Mutations in a minibinder against bacterial HPr

The starting design is an 86-residue minibinder that rests its first and third helices against a largely helical face of HPr, a bacterial phosphocarrier protein. All structures and effects on binding described here come from computation, with none measured experimentally.

Target sequence: MEREIKEDKMLEFQYVIKDETGLHARPAGMLAKLVKDADCAVTITKGDKSIDAGKLIAVMGLGIHKGDEITVSADDEEVLVRLKEFFETYL

Starting design: QKKKKKKKNAYYYKYKYRLLQIALPNFKEIFPGDEYPIFKRIIINRLHGHHHHVPEEELSPEAREILELLLEEIDELLEAFKFFLQ

On binder helix 1, Asn26, Phe27 and Ile30 together cover target Ala25, Arg26, Leu56 and Met60. On helix 3, Leu69 lies against target Ala32 and Lys33, and Leu70 against target Ile57. Binder Glu62, Glu65 and Glu76 form salt bridges with target Arg26, Lys33 and Lys55 respectively, while binder Glu73 hydrogen-bonds to the target backbone at Leu56, Ile57 and Ala58. Each candidate is made by mutating the running best, initially this design.

1. Mutating glutamate 73 to asparagine is predicted to be severely damaging. The binder can no longer be placed reliably. Glu73 meets the backbone where a target helix begins, a site that suits a negative charge, and the shorter, neutral amide probably caps it poorly.

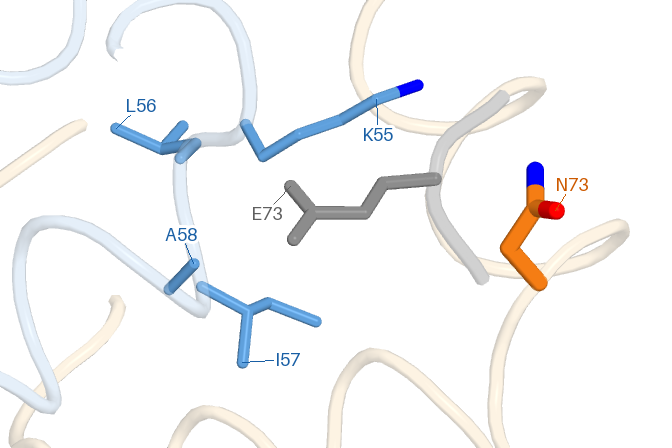
Glutamate 73 to asparagine, overlaid on the earlier pose near target Lys55 to Ala58, with the old side chain gray, the new one orange and target residues blue. These views use one predicted model apiece and draw its polar contacts as dashes; the description keeps to bonds found in a majority of the models.

2. Together, phenylalanine 27 to alanine, glutamate 62 to aspartate and glutamate 65 to threonine are predicted to be tolerated, leaving the running best unchanged. Ala27 gives up the ring's hydrophobic contacts. Thr65 touches target Lys33 without a salt bridge, and Asp62 switches from target Arg26 to that lysine. New contacts with target Ala25 and Gly29 may offset the losses.

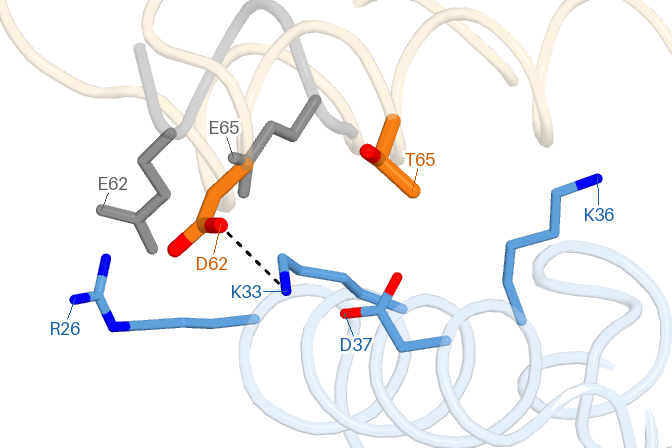
Glutamate 65 to threonine and glutamate 62 to aspartate, with target Arg26, Lys33, Lys36 and Asp37.

3. Asparagine 26 to aspartate, phenylalanine 27 to leucine and glutamate 65 to glutamine bring essentially no predicted change and are not kept. Asp26 only grazes target Met60, Leu27 only grazes target Ala25, and Gln65 meets target Lys33 without pairing charges. The original contacts here appear dispensable.

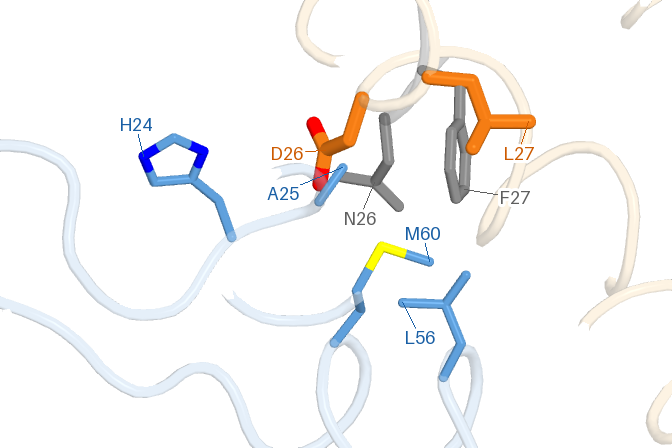
Phenylalanine 27 to leucine and asparagine 26 to aspartate, with target His24, Ala25, Leu56 and Met60.

4. Glutamate 65 to aspartate is predicted to be tolerated, though it does not displace the running best. The shorter acid still touches target Lys33 but loses the salt bridge, suggesting that this bridge contributes little.

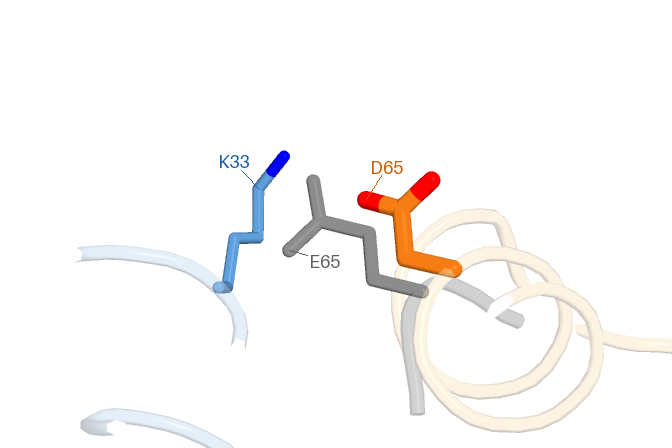
Glutamate 65 to aspartate beside target Lys33.

5. Combining glutamate 62 to asparagine, leucine 69 to arginine and leucine 70 to methionine gives a predicted loss. The binder's placement becomes uncertain. The candidate removes an acid paired with target Arg26, adds positive charge near target Lys33 and reshapes the side chain facing target Ile57; any of these could contribute.

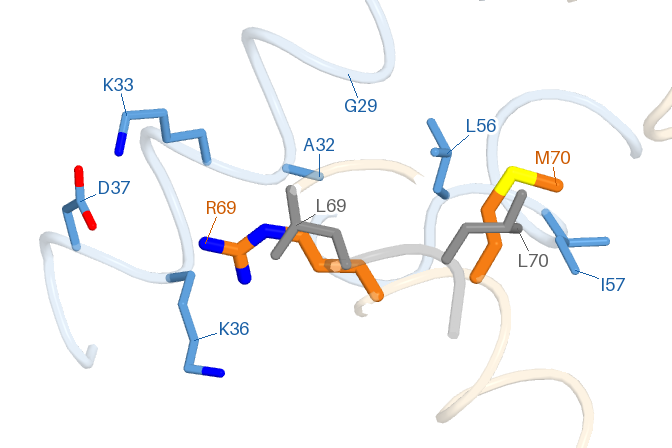
Leucine 69 to arginine and leucine 70 to methionine, with target residues including Ala32, Lys33, Lys36 and Ile57.

6. Leucine 69 to lysine, on its own, produces a large predicted loss. No dependable bound arrangement emerges. Leucine offers a nonpolar surface to target Ala32 and Lys33, whereas lysine probably fits less well and is repelled by target Lys33 and Lys36.

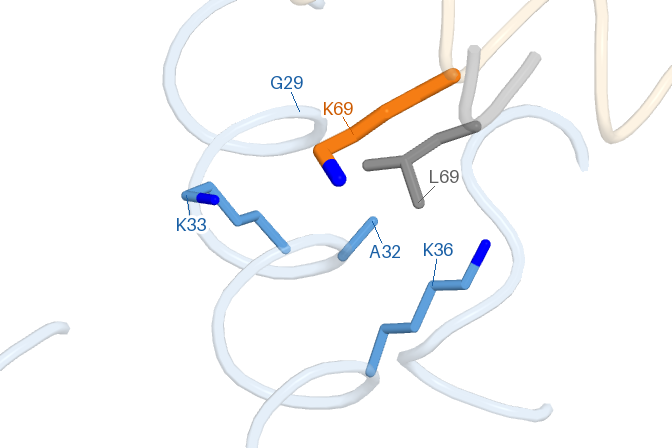
Leucine 69 to lysine, with target Gly29, Ala32, Lys33 and Lys36.

7. The pairing of phenylalanine 27 to valine with glutamate 72 to tryptophan is predicted to be damaging. It removes a ring that covers target Ala25, Leu56 and Met60, and puts a bulky one where an acid skims target Lys36. The resulting complex is too uncertain to show which mutation matters.

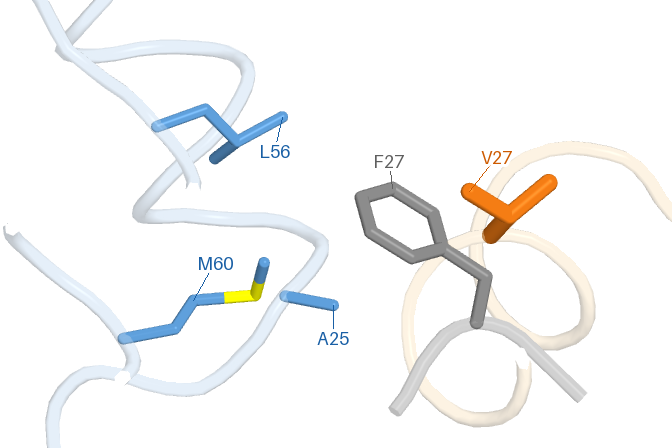
Phenylalanine 27 to valine, with target Ala25, Leu56 and Met60.

8. Glutamate 62 to threonine with leucine 70 to serine is predicted to be very damaging. The binder finds no clear position. Losing the salt bridge to target Arg26 may matter, as may placing a small polar group opposite hydrophobic target Ile57, but the effects cannot be separated.

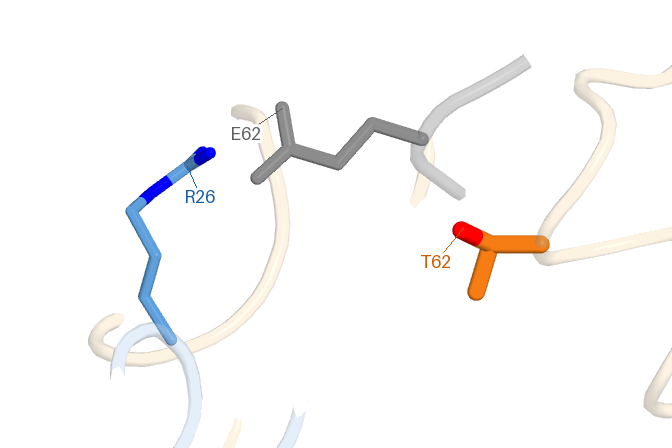
Glutamate 62 to threonine, overlaid on the earlier pose beside target Arg26.

9. Alanine 23 to valine, isoleucine 30 to glutamate and glutamate 76 to aspartate yield a predicted gain, and this candidate becomes the running best. Val23 reaches target Ile57, where alanine had no lasting contact. Glu30 stays against target Ala25 and Arg26, adding a salt bridge to that arginine and a hydrogen bond to target His24. Binder Ile22 also meets target Met60. These additions plausibly outweigh the salt bridge to target Lys55 that Asp76 gives up, although no mutation can be credited alone.

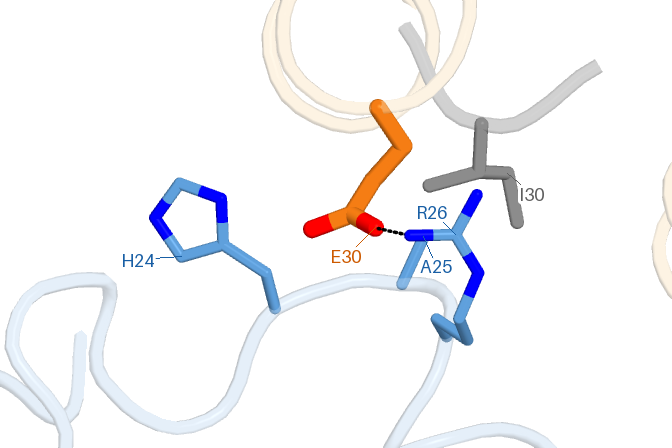
Isoleucine 30 to glutamate, with target His24, Ala25 and Arg26.

10. With phenylalanine 31 to isoleucine and glutamate 73 to leucine, the predicted loss is large. How the binder would sit is unclear. Phe31, in a binder loop, had rested on target Arg26, and a leucine side chain at 73 cannot hydrogen-bond to the target backbone. The latter echoes candidate 1, though both mutations may contribute.

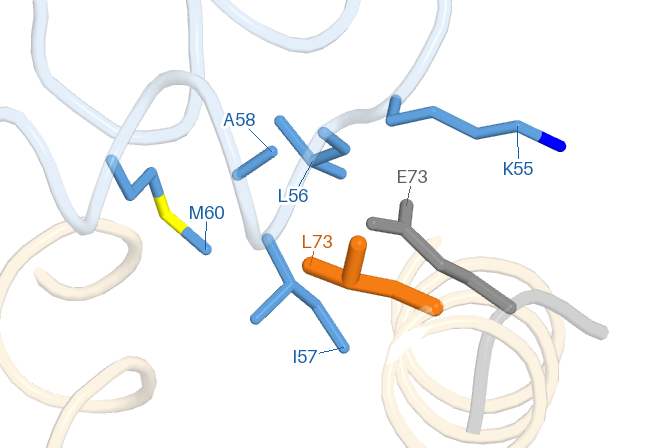
Glutamate 73 to leucine, overlaid on the earlier pose near target Lys55 to Ala58 and Met60.

11. Glutamate 65 to leucine plus glutamate 73 to aspartate is predicted to be advantageous, and both are carried forward. Leu65 lies against target Lys33, which the glutamate by now only brushed. Asp73 keeps the backbone hydrogen bonds to target Leu56 and Ile57, drops the one to Ala58 and gains a salt bridge with target Lys36. Binder Ile66 and Leu70 also reach target Ala25 and Met60 respectively. At position 73, charge seems to matter more than length.

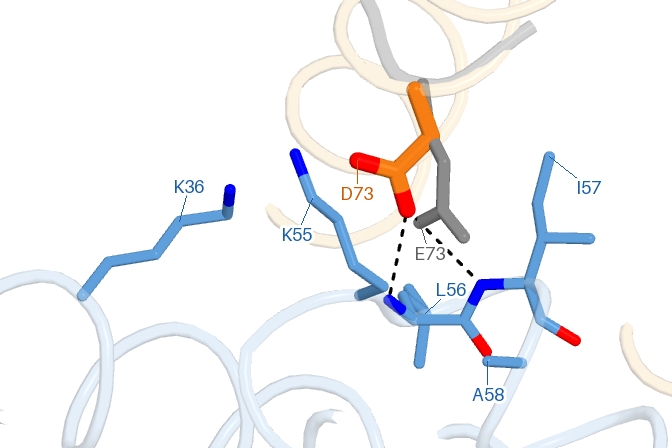
Glutamate 73 to aspartate, with target Lys36 and Lys55 to Ala58.

12. Isoleucine 22 to phenylalanine and glutamate 72 to glutamine are predicted to be tolerated, and the running best stands. Phe22 spreads over target Ile57, Met60 and Gly61, and binder Phe27 regains hydrophobic contacts. However, Gln72 loses a salt bridge to target Lys36 and binder Glu30 parts from target His24, so the effects may cancel.

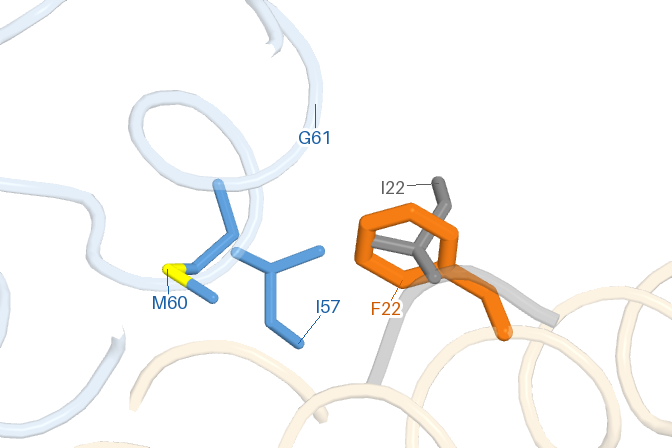
Isoleucine 22 to phenylalanine, with target Ile57, Met60 and Gly61.

13. Changing lysine 16 to valine results in a predicted loss. Neither side chain holds a contact with HPr, and the shifts elsewhere offer no clear explanation. Valine's weaker preference for helices might unsettle binder helix 1.

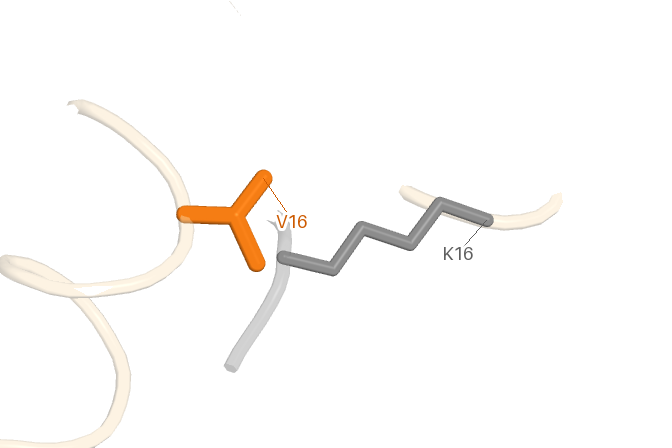
Lysine 16 to valine, with no target residue near enough to draw.

14. Tyrosine 13 to alanine together with leucine 19 to asparagine is predicted to be damaging. Before and after, position 13 stays off the target and position 19 only skims target Ile57, so the contacts do not account for the result.

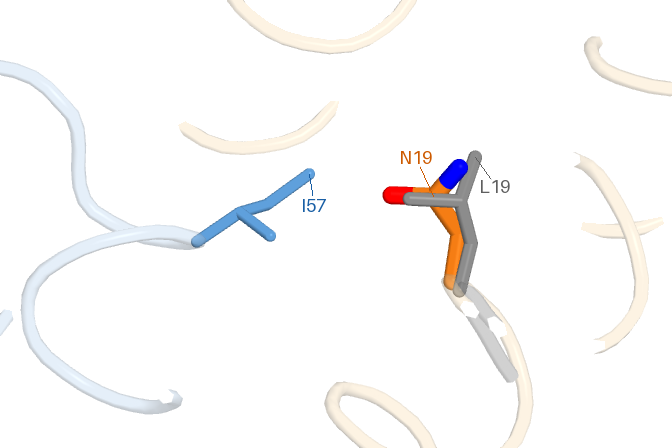
Leucine 19 to asparagine near target Ile57.

15. Isoleucine 66 to threonine causes a large predicted loss. Thr66 still touches target Ala25, but binder Leu69 loses target Lys36 and Leu56, and binder Leu70 loses target Met60. The larger, nonpolar isoleucine probably helps seat this stretch of helix 3.

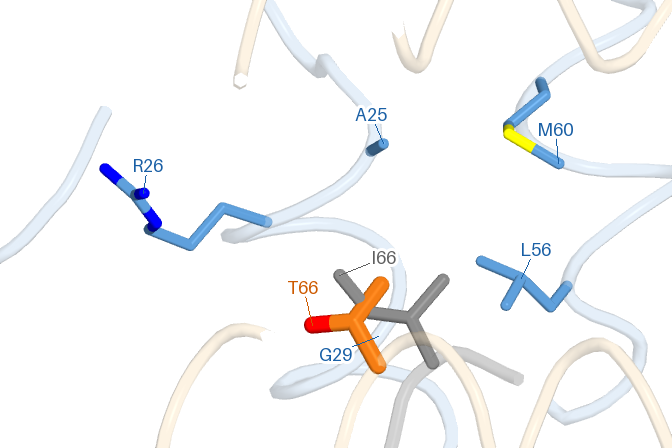
Isoleucine 66 to threonine, with target Ala25, Arg26, Gly29, Leu56 and Met60.

16. Phenylalanine 27 to valine, this time alone, is predicted to be advantageous and joins the running best. Neither residue touches HPr consistently in this setting, and binder Ile66 leaves target Ala25, so the contacts leave the gain unexplained. The contrast with candidate 7 could reflect its tryptophan or the mutations adopted since.

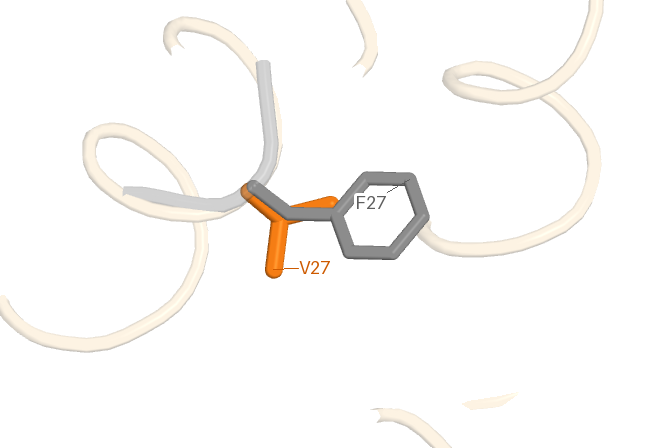
Phenylalanine 27 to valine, with no target residue close enough to show.

17. Asparagine 9 to alanine, leucine 19 to asparagine and glutamate 29 to arginine are jointly predicted to be strongly damaging. Ala9 stays off the target, Asn19 makes fuller contact with target Ile57, and Arg29 loses the glutamate's faint contact with target Thr21 and His24. Binder Glu62 and Leu77 lose packing against target Arg26 and Ile57 respectively. Reversing a charge near this basic surface may be costly, and Asn19 also features in candidate 14, but neither is isolated.

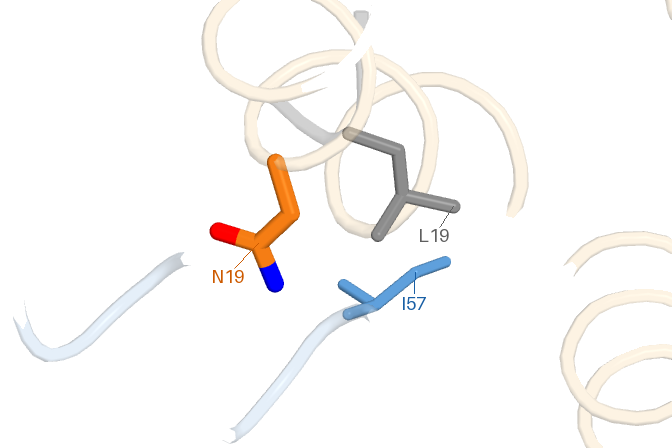
Leucine 19 to asparagine beside target Ile57.

18. For leucine 69 to asparagine with leucine 77 to valine, the result is a predicted loss. Asn69 hydrogen-bonds to target Lys36 and still meets Leu56, but leaves target Gly29. Val77 falls short of target Ile57, and binder Leu65 loses target Lys33. The new hydrogen bond apparently cannot replace the nonpolar contact lost.

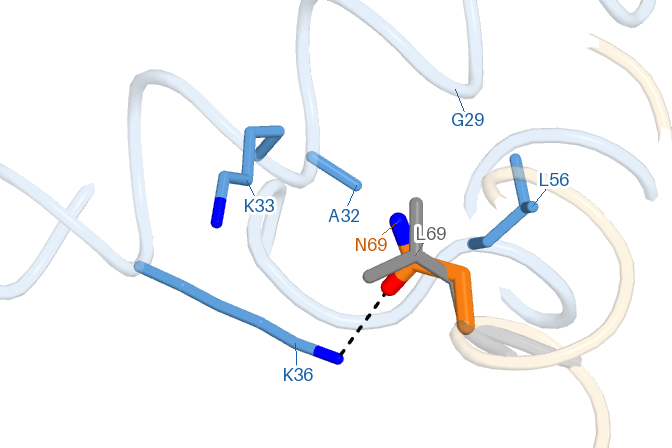
Leucine 69 to asparagine, with target Gly29, Ala32, Lys33, Lys36 and Leu56.

The best design overall is candidate 16, a large predicted gain over the start with a confidently modelled interface. It carries Val23, Val27, Glu30, Leu65, Asp73 and Asp76, and in this complex Asp76 does form a salt bridge with target Lys55.

Final design: QKKKKKKKNAYYYKYKYRLLQIVLPNVKEEFPGDEYPIFKRIIINRLHGHHHHVPEEELSPEARLILELLLEDIDDLLEAFKFFLQ

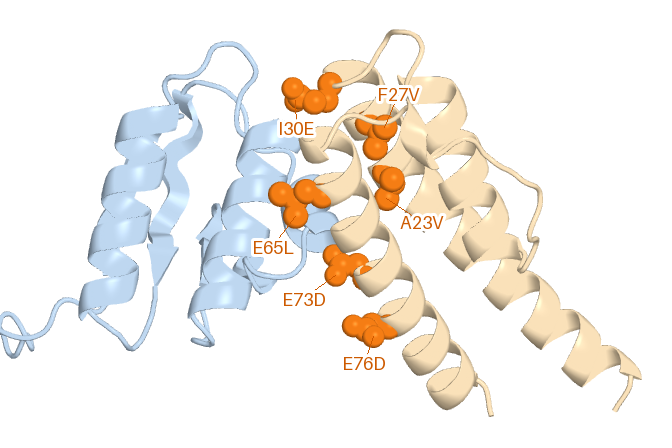
The whole final complex, with the target pale blue, the binder pale orange and side chains that differ from the start as orange spheres.

Against HPr, the predictions favor a hydrophobic centre bordered by acids. Binder Ile22, Val23, Leu69, Leu70 and Leu77 cover the target patch formed by Leu56, Ile57 and Met60, with binder Ile66 apparently supporting them. The case for sizeable nonpolar side chains is clearest at 66 and 69. Position 73 favors a carboxylate, glutamate or aspartate, against the target backbone at Leu56 and Ile57. Around the edge, acids at binder positions 30 and 62 pair with target Arg26, at 72 with target Lys36 and at 76 with target Lys55, though their separate contributions are untested. Position 65 accepts varied side chains, and 27 need not be aromatic.

The predictions disfavor a neutral residue at 73, positive charge at 69, and polar replacements at 66 and probably at 69 and 70. They also argue for care at helix 1 positions such as 13, 16 and 19, where mutations can bring a predicted loss despite little or no contact with the target.